# Reading the interface between a minibinder and FeoA

The target is FeoA from Atopobiaceae, a small protein involved in bacterial ferrous iron transport. Its binding site is a largely nonpolar patch of strands, bordered by helices and charged side chains.

Target sequence: MEAVRSGARVSAVQQQRSAGEQLPLALVSEGSTVRVLKVRGALELRQHLQELGFVPGANVDVVARAGRDVLVSVKGSSIALGRDMALRIITT

The starting binder has 66 residues and three helices: MEEEEDLSEEFRRMLRFARSVLEKHFGMSPEEAREVVRELVELVKGRKRLGYDYFRIFNRALRAYQ

Folding the sequences together gives this model.
């Protein structure tokens, strides 16, 4: 059992930069609670994600992951995000 | 044609994720989850865009069951 791949080691590398670094939601570990820093993308996509509750300062719990697809809890609602959308939500 | 191929791949990924979520995190029986998945398939069949974010469709369905 050594499959703690660079995913975990990539997180360790990110830790070299301090706990305040930005991290896309797609890379946040299952079971973690993070805070939305910003949402990236075209205006329509940003508006969509913000309507779902992904606004600066919002708490997001990562409930489940399959690869880079995530189920999260935000503002009391469960939201599933495919990897393309989960990459657009930057967390701290 | 290639659009349909992309649809099949991303769509299948969404369906597998949806089934797992419904059973494990929403407490649905396998049969209940299958019914929701069937509804998702019907919703996608009415869409014209193959590169659409299928998770938006899943979230709409989730809202109906929350």

Structures and effects on binding alike are computational calls, not measurements. Each round makes replacements in the best design so far, called the reference, and is compared with it. Residues belong to the binder unless marked as FeoA's or the target's.

## Helices 1 and 3 across the target's strands

Round 1 makes Phe17Tyr + Val21Leu + Phe26Trp. Phe17 lies against target Arg65, Ala66, Asp69, Val70 and Leu71, Val21 meets that same leucine, and Phe26 grazes target Ser78. Applied to the reference, the set is predicted to strongly disfavor binding. No reliable bound arrangement emerges. Every side chain grows, so crowding is a plausible cause.

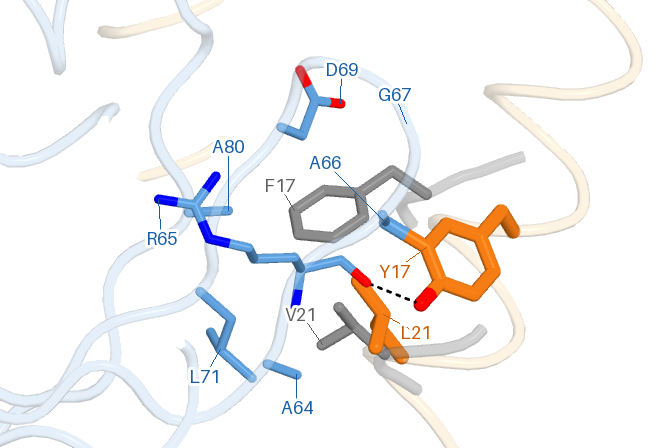
Phe17Tyr + Val21Leu, with old side chains in gray, new ones in orange, and target residues including Ala66, Asp69 and Leu71 in blue. Here and below, any dashes link polar atoms that lie close in one sampled model; only those that persist from model to model count as bonds in the text.

Round 2 makes Phe58Tyr + Leu62His on helix 3. Phe58 rests on target Ala80, while Leu62 brushes target Ser78 and Ala80. Predicted binding deteriorates sharply, and the binder's placement becomes uncertain. Both replacements bring polar groups toward an alanine methyl, which may cost them water without offering a hydrogen bond in return.

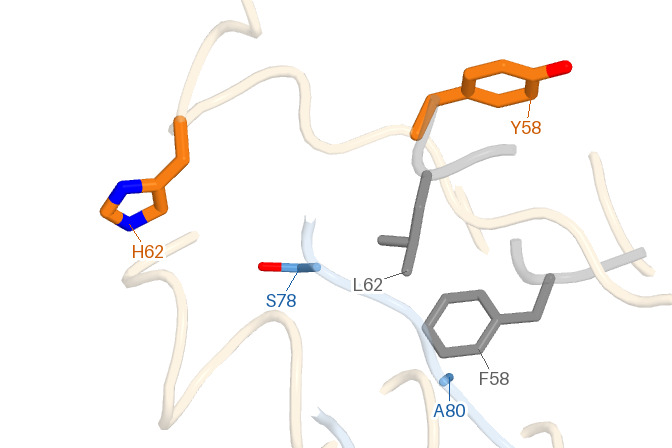
Phe58Tyr + Leu62His, overlaid on the reference pose beside target Ser78 and Ala80.

Round 3 makes Arg13Gln + Asp53Tyr + Arg56Leu. Arg13 forms a salt bridge with target Asp69 near target Arg83, Asp53 skims target Met85, and Arg56 leans on and hydrogen-bonds to target His48. The combination is a large computed loss for binding. Gln13 hardly reaches the aspartate, Tyr53 has no steady partner, and Leu56 meets the histidine without a hydrogen bond. The lost polar links may outweigh gains elsewhere, including a salt bridge from Glu10 to target Arg68.

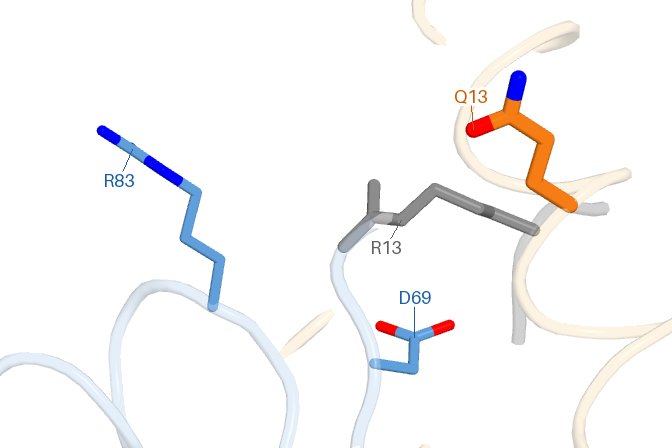
Arg13Gln with target Asp69 and Arg83.

## The near end of helix 3

Round 4 makes Phe55Asp + Asn59Ala. Phe55 nestles among target Asp69, Ala80, Leu81 and Gly82. Asn59 contacts target Ile79 and Ala80, hydrogen-bonding to the latter's backbone. In this variant, the modelled interaction is greatly weakened, with no dependable pose. Placing a carboxylate near target Asp69 probably causes repulsion, and alanine's side chain cannot supply the hydrogen bond.

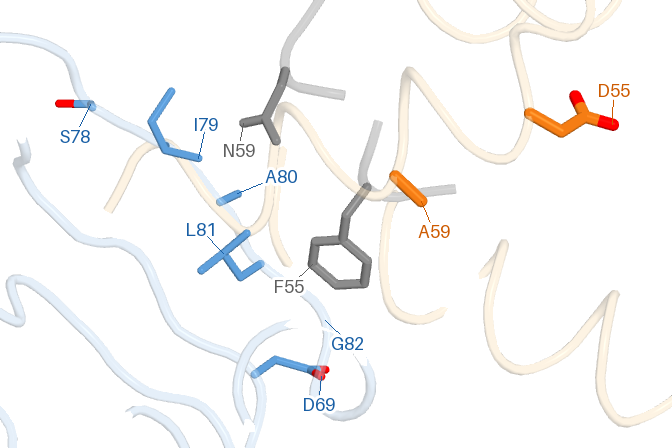
Phe55Asp + Asn59Ala, overlaid on the reference pose near target Asp69 and Ser78 through Gly82.

Round 5 makes Val36Ile + Arg47Gly + Phe55Trp. Val36 in helix 2 and Arg47 in a loop have no lasting target contact, whereas Phe55 occupies the patch just described. Carrying these replacements, the binder is expected to interact far more weakly than the reference. Its position is unresolved. Tryptophan may be too bulky for the patch, though the other replacements could disturb the fold.

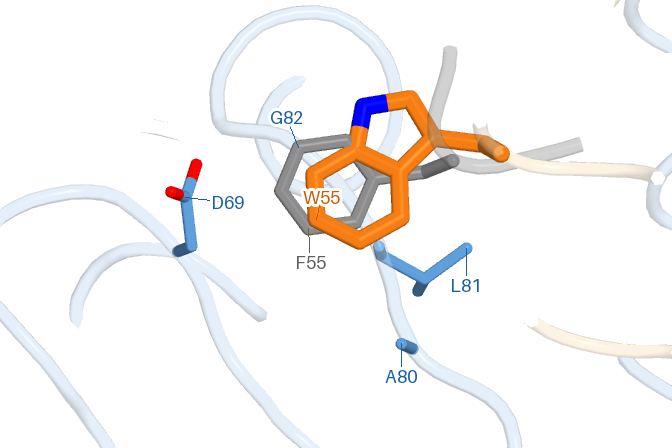
Phe55Trp with target Asp69, Ala80, Leu81 and Gly82.

Round 6 makes Phe55Val + Arg56Ala, changing the same phenylalanine and the arginine that meets target His48. The prediction is a much looser binder, without a trustworthy pose. Valine is nonpolar but probably too short to cover the surface that the ring spans. The alanine's share cannot be separated out.

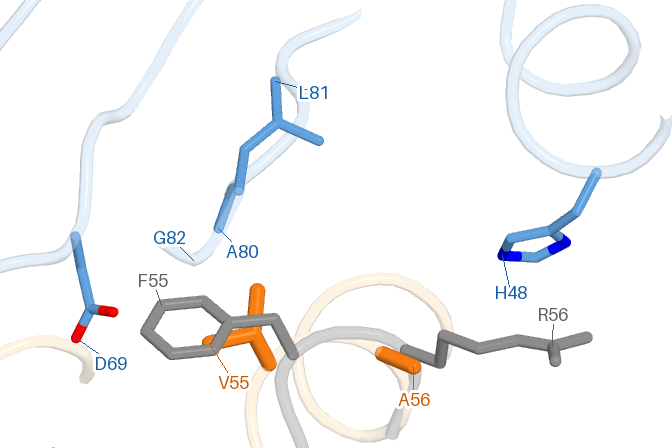
Phe55Val + Arg56Ala with target His48, Asp69 and Ala80 through Gly82.

## Along the face of helix 1

Round 7 makes Arg13Lys + Phe17Ile + Leu62Ala. Arg13 pairs with target Asp69, Phe17 covers the strands around it, and Leu62 lightly meets target Ser78 and Ala80. In the prediction, these replacements heavily disfavor binding and leave the docking unclear. Charge and nonpolar character survive, which suggests that reach and shape also matter.

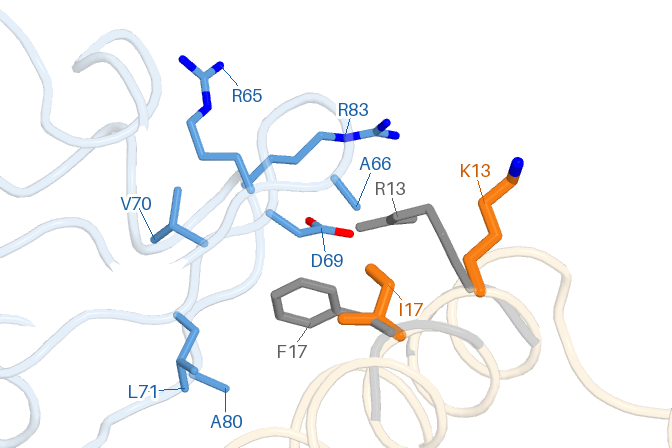
Arg13Lys + Phe17Ile, overlaid on the reference pose near target Ala66, Asp69, Leu71 and Arg83.

Round 8 makes His25Leu + Asp53Ile. His25 sits against target Val63, Ala64 and Leu71, and Asp53 just reaches target Met85. Computed binding falls steeply, and no convincing complex forms. Leucine may fit less well than the flat ring, or losing an aspartate just before helix 3 may unsettle the start of that helix.

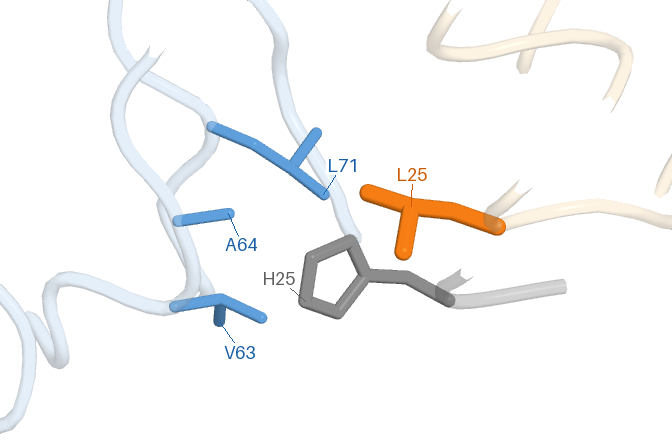
His25Leu with target Val63, Ala64 and Leu71.

## Helix 3 and its neighbors

Round 9 makes Arg56Glu + Ala61Val. Arg56 touches and hydrogen-bonds to target His48, while Ala61 has no regular target partner. The pair is a predicted gain for binding and becomes the new reference. Glu56 stays against the histidine without the hydrogen bond, and Val61 remains off the interface. A negative side chain may suit a histidine that can carry positive charge, or valine may improve the binder's internal packing. Neither is tested alone.

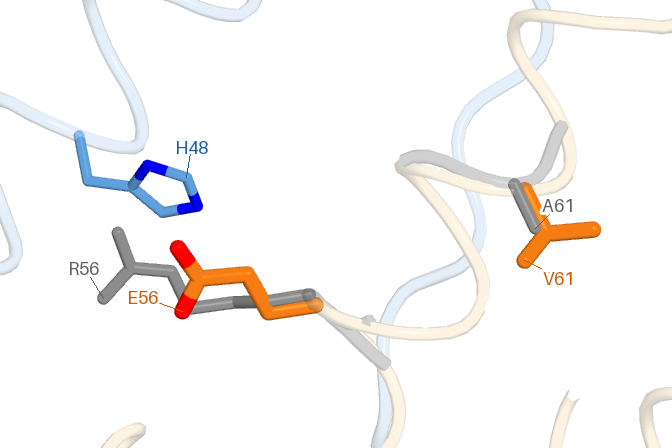
Arg56Glu + Ala61Val with target His48.

Round 10 makes Val44Leu + Phe58Leu. Val44 in helix 2 makes no steady target contact, and Phe58 rests on target Ala80. In this variant, the computed interaction is much weaker. Leu58 still meets the alanine, but Gln66 loses both its packing and its backbone hydrogen bond with target Ser78. Leu44 stays off the target, so a shift within the helical bundle is one possible explanation.

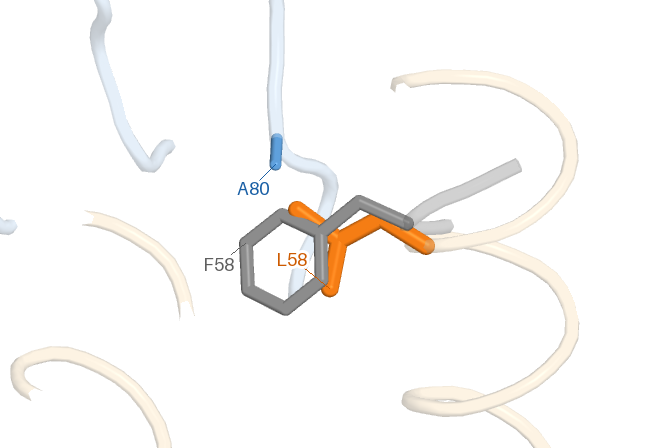
Phe58Leu with target Ala80.

Round 11 makes Lys45Arg + Tyr54Phe, in helices 2 and 3. Neither original residue consistently touches FeoA. Carrying the pair, the binder forms a weaker predicted interaction than the reference. The new residues also stay clear of the target, and Arg13 is no longer close to the like charge of target Arg83. These contacts do not explain the decline.

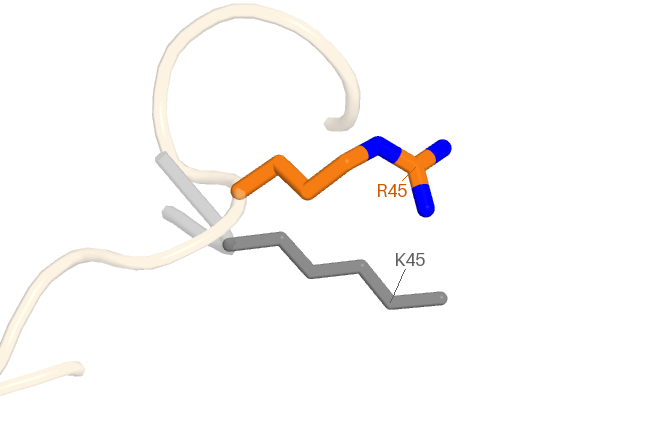
Lys45Arg, with no target residue close enough to draw.

Round 12 makes Phe17His + Asp53Ile + Asn59Trp. Phe17 covers target Ala66 and Asp69 through Leu71, Asp53 grazes target Met85, and Asn59 bonds to the backbone of target Ala80. The result is expected to be a far looser binder, and it cannot be placed reliably. Histidine makes a nonpolar contact more polar, while tryptophan probably cannot reproduce asparagine's compact bonding geometry.

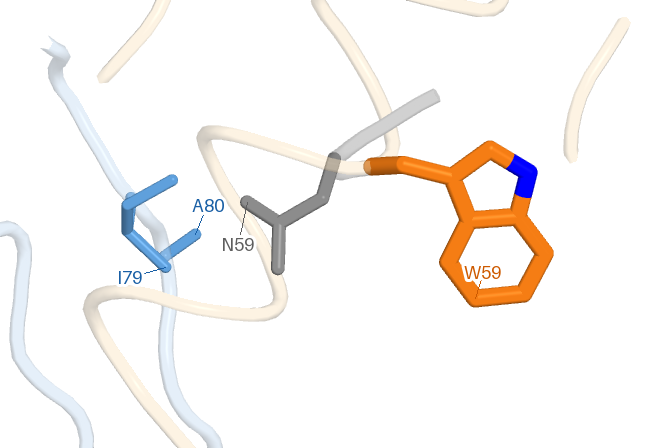
Asn59Trp, overlaid on the reference pose beside target Ile79 and Ala80.

Round 13 makes Arg13His + Val21Tyr + Asn59Ile. The original residues supply, respectively, the salt bridge to target Asp69, contact with target Leu71 and the hydrogen bond to target Ala80. Applied to the reference, the set strongly disfavors modelled binding. No clear pose remains. Histidine is short and mostly neutral, and isoleucine's side chain cannot hydrogen-bond, so both polar links are probably lost.

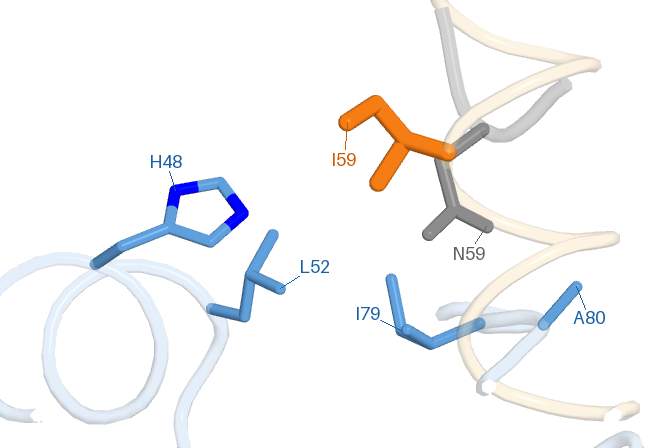
Asn59Ile, overlaid on the reference pose near target His48, Leu52, Ile79 and Ala80.

Round 14 makes Lys45Arg + Gly51Thr + Phe58Leu. Lys45 and the loop residue Gly51 lack steady target contacts, and Phe58 lies on target Ala80. Predicted binding improves, and this design becomes the reference. Leu58 keeps the alanine contact, and Arg45 and Thr51 stay off the target, but the unchanged Tyr52 now settles against target Leu45 and His48.

Threonine is less flexible than glycine and may hold the loop so that its neighbor reaches the target's helix. That remains an inference: the other two replacements appeared in losing rounds, but with different companions, so the credit belongs to the combination.

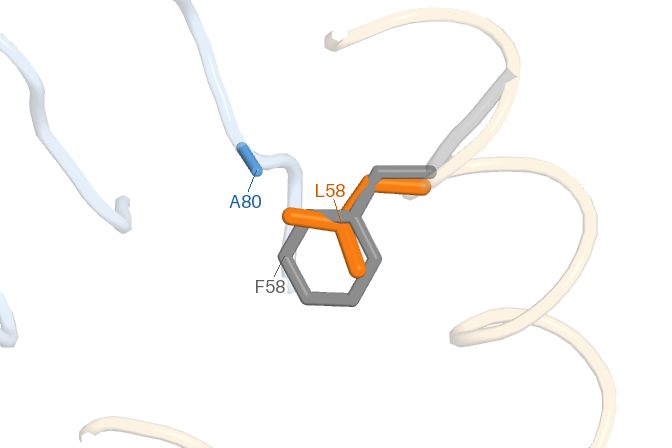
Phe58Leu beside target Ala80.

## The edges of the interface

Round 15 makes Leu62Ile + Tyr65Asn. Leu62 now brushes target Leu71 and Ala80, and Tyr65 has no consistent target partner. The pair is a large predicted loss for binding. Ile62 rests on target Ser78 and Asn65 stays off the interface, while distant Arg13 loses its salt bridge to target Asp69 and its packing against target Arg83. The binder may have shifted, trading an important contact for a minor one.

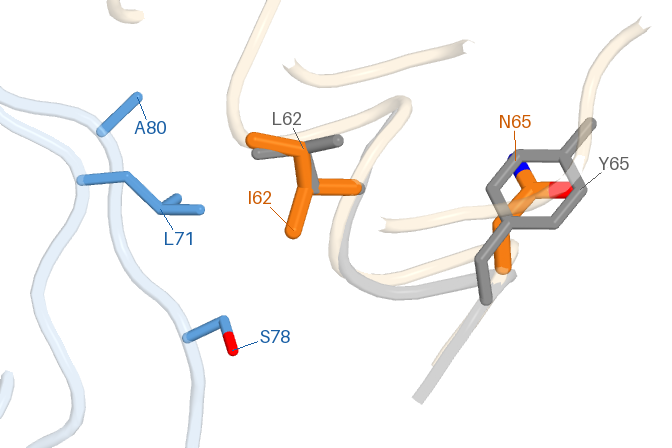
Leu62Ile + Tyr65Asn with target Leu71, Ser78 and Ala80.

Round 16 makes Glu56Ser + Asn59Leu + Gln66His. In the current reference, Glu56 hydrogen-bonds to target His48, and Asn59 and Gln66 bond to the backbones of target Ala80 and Ser78, respectively. In this variant, the modelled interaction is severely weakened and its geometry uncertain. Side-chain amides suit exposed strand backbone, so removing them is a likely contributor, as is serine's short reach.

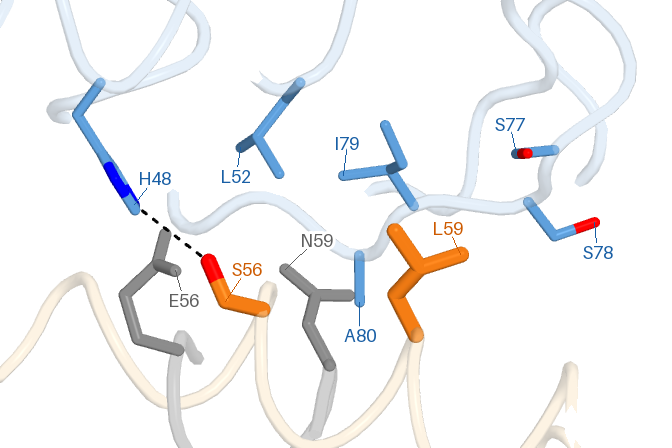
Glu56Ser + Asn59Leu, overlaid on the reference pose near target His48, Leu52 and Ser77 through Ala80.

Round 17 makes Met14His + Glu35Arg, in helices 1 and 2. Neither original residue steadily engages FeoA. Carrying the pair, the binder is predicted to interact far more weakly than the reference. His14 touches and hydrogen-bonds to target Asp69, Tyr52 gains contact with target Met85, and Arg35 stays clear. Arg13, however, loses its salt bridge and its contact with target Arg83. Histidine may displace it from the aspartate, a reminder that a new hydrogen bond need not be a net gain.

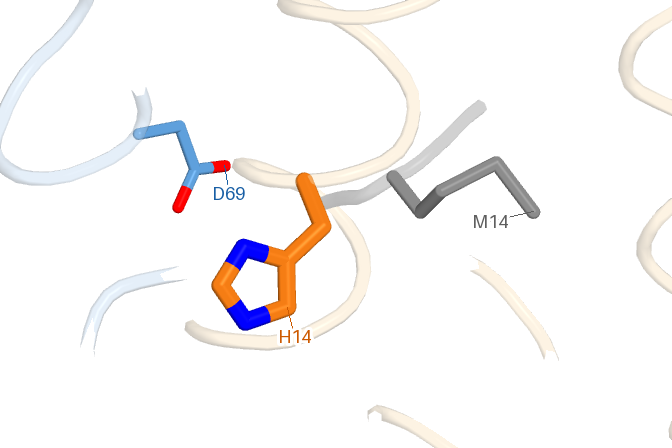
Met14His with target Asp69.

## The interface as a whole

The best design comes from round 14 and carries Lys45Arg + Gly51Thr + Arg56Glu + Phe58Leu + Ala61Val. Its predicted binding is far better than that of the starting binder, and its interface is modelled with confidence.

Final sequence: MEEEEDLSEEFRRMLRFARSVLEKHFGMSPEEAREVVRELVELVRGRKRLTYDYFEILNRVLRAYQ

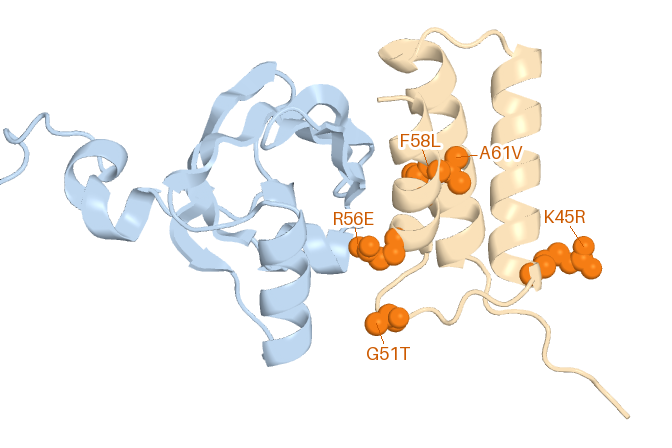
The final complex, with FeoA in pale blue, the binder in pale orange, and side chains that differ from the start as orange spheres.

On helix 1, the predictions favor a long, positive Arg13 paired with target Asp69, followed by a close-fitting row of Phe17, Val21 and His25 around target Leu71. On helix 3, they favor a phenyl ring at position 55 over target Ala80 through Gly82, and a nonpolar residue at 58, where leucine serves in the right combination. The amides of Asn59 and the terminal Gln66 fasten the binder to the target's strand backbone. At the target's helix, the preferred arrangement has Glu56 against target His48 and the aromatic Tyr52 across target Leu45 and His48.

The predictions argue against resizing the packing residues at 17, 21 and 55, adding polar groups at 58 and 62, giving up the amide at 59, or disturbing the Arg13 salt bridge, even indirectly. Because every round combines replacements, these preferences are inferred rather than isolated. Overall, the predictions favor preserving the central strand contacts while adjusting the residues around them, especially those near target His48.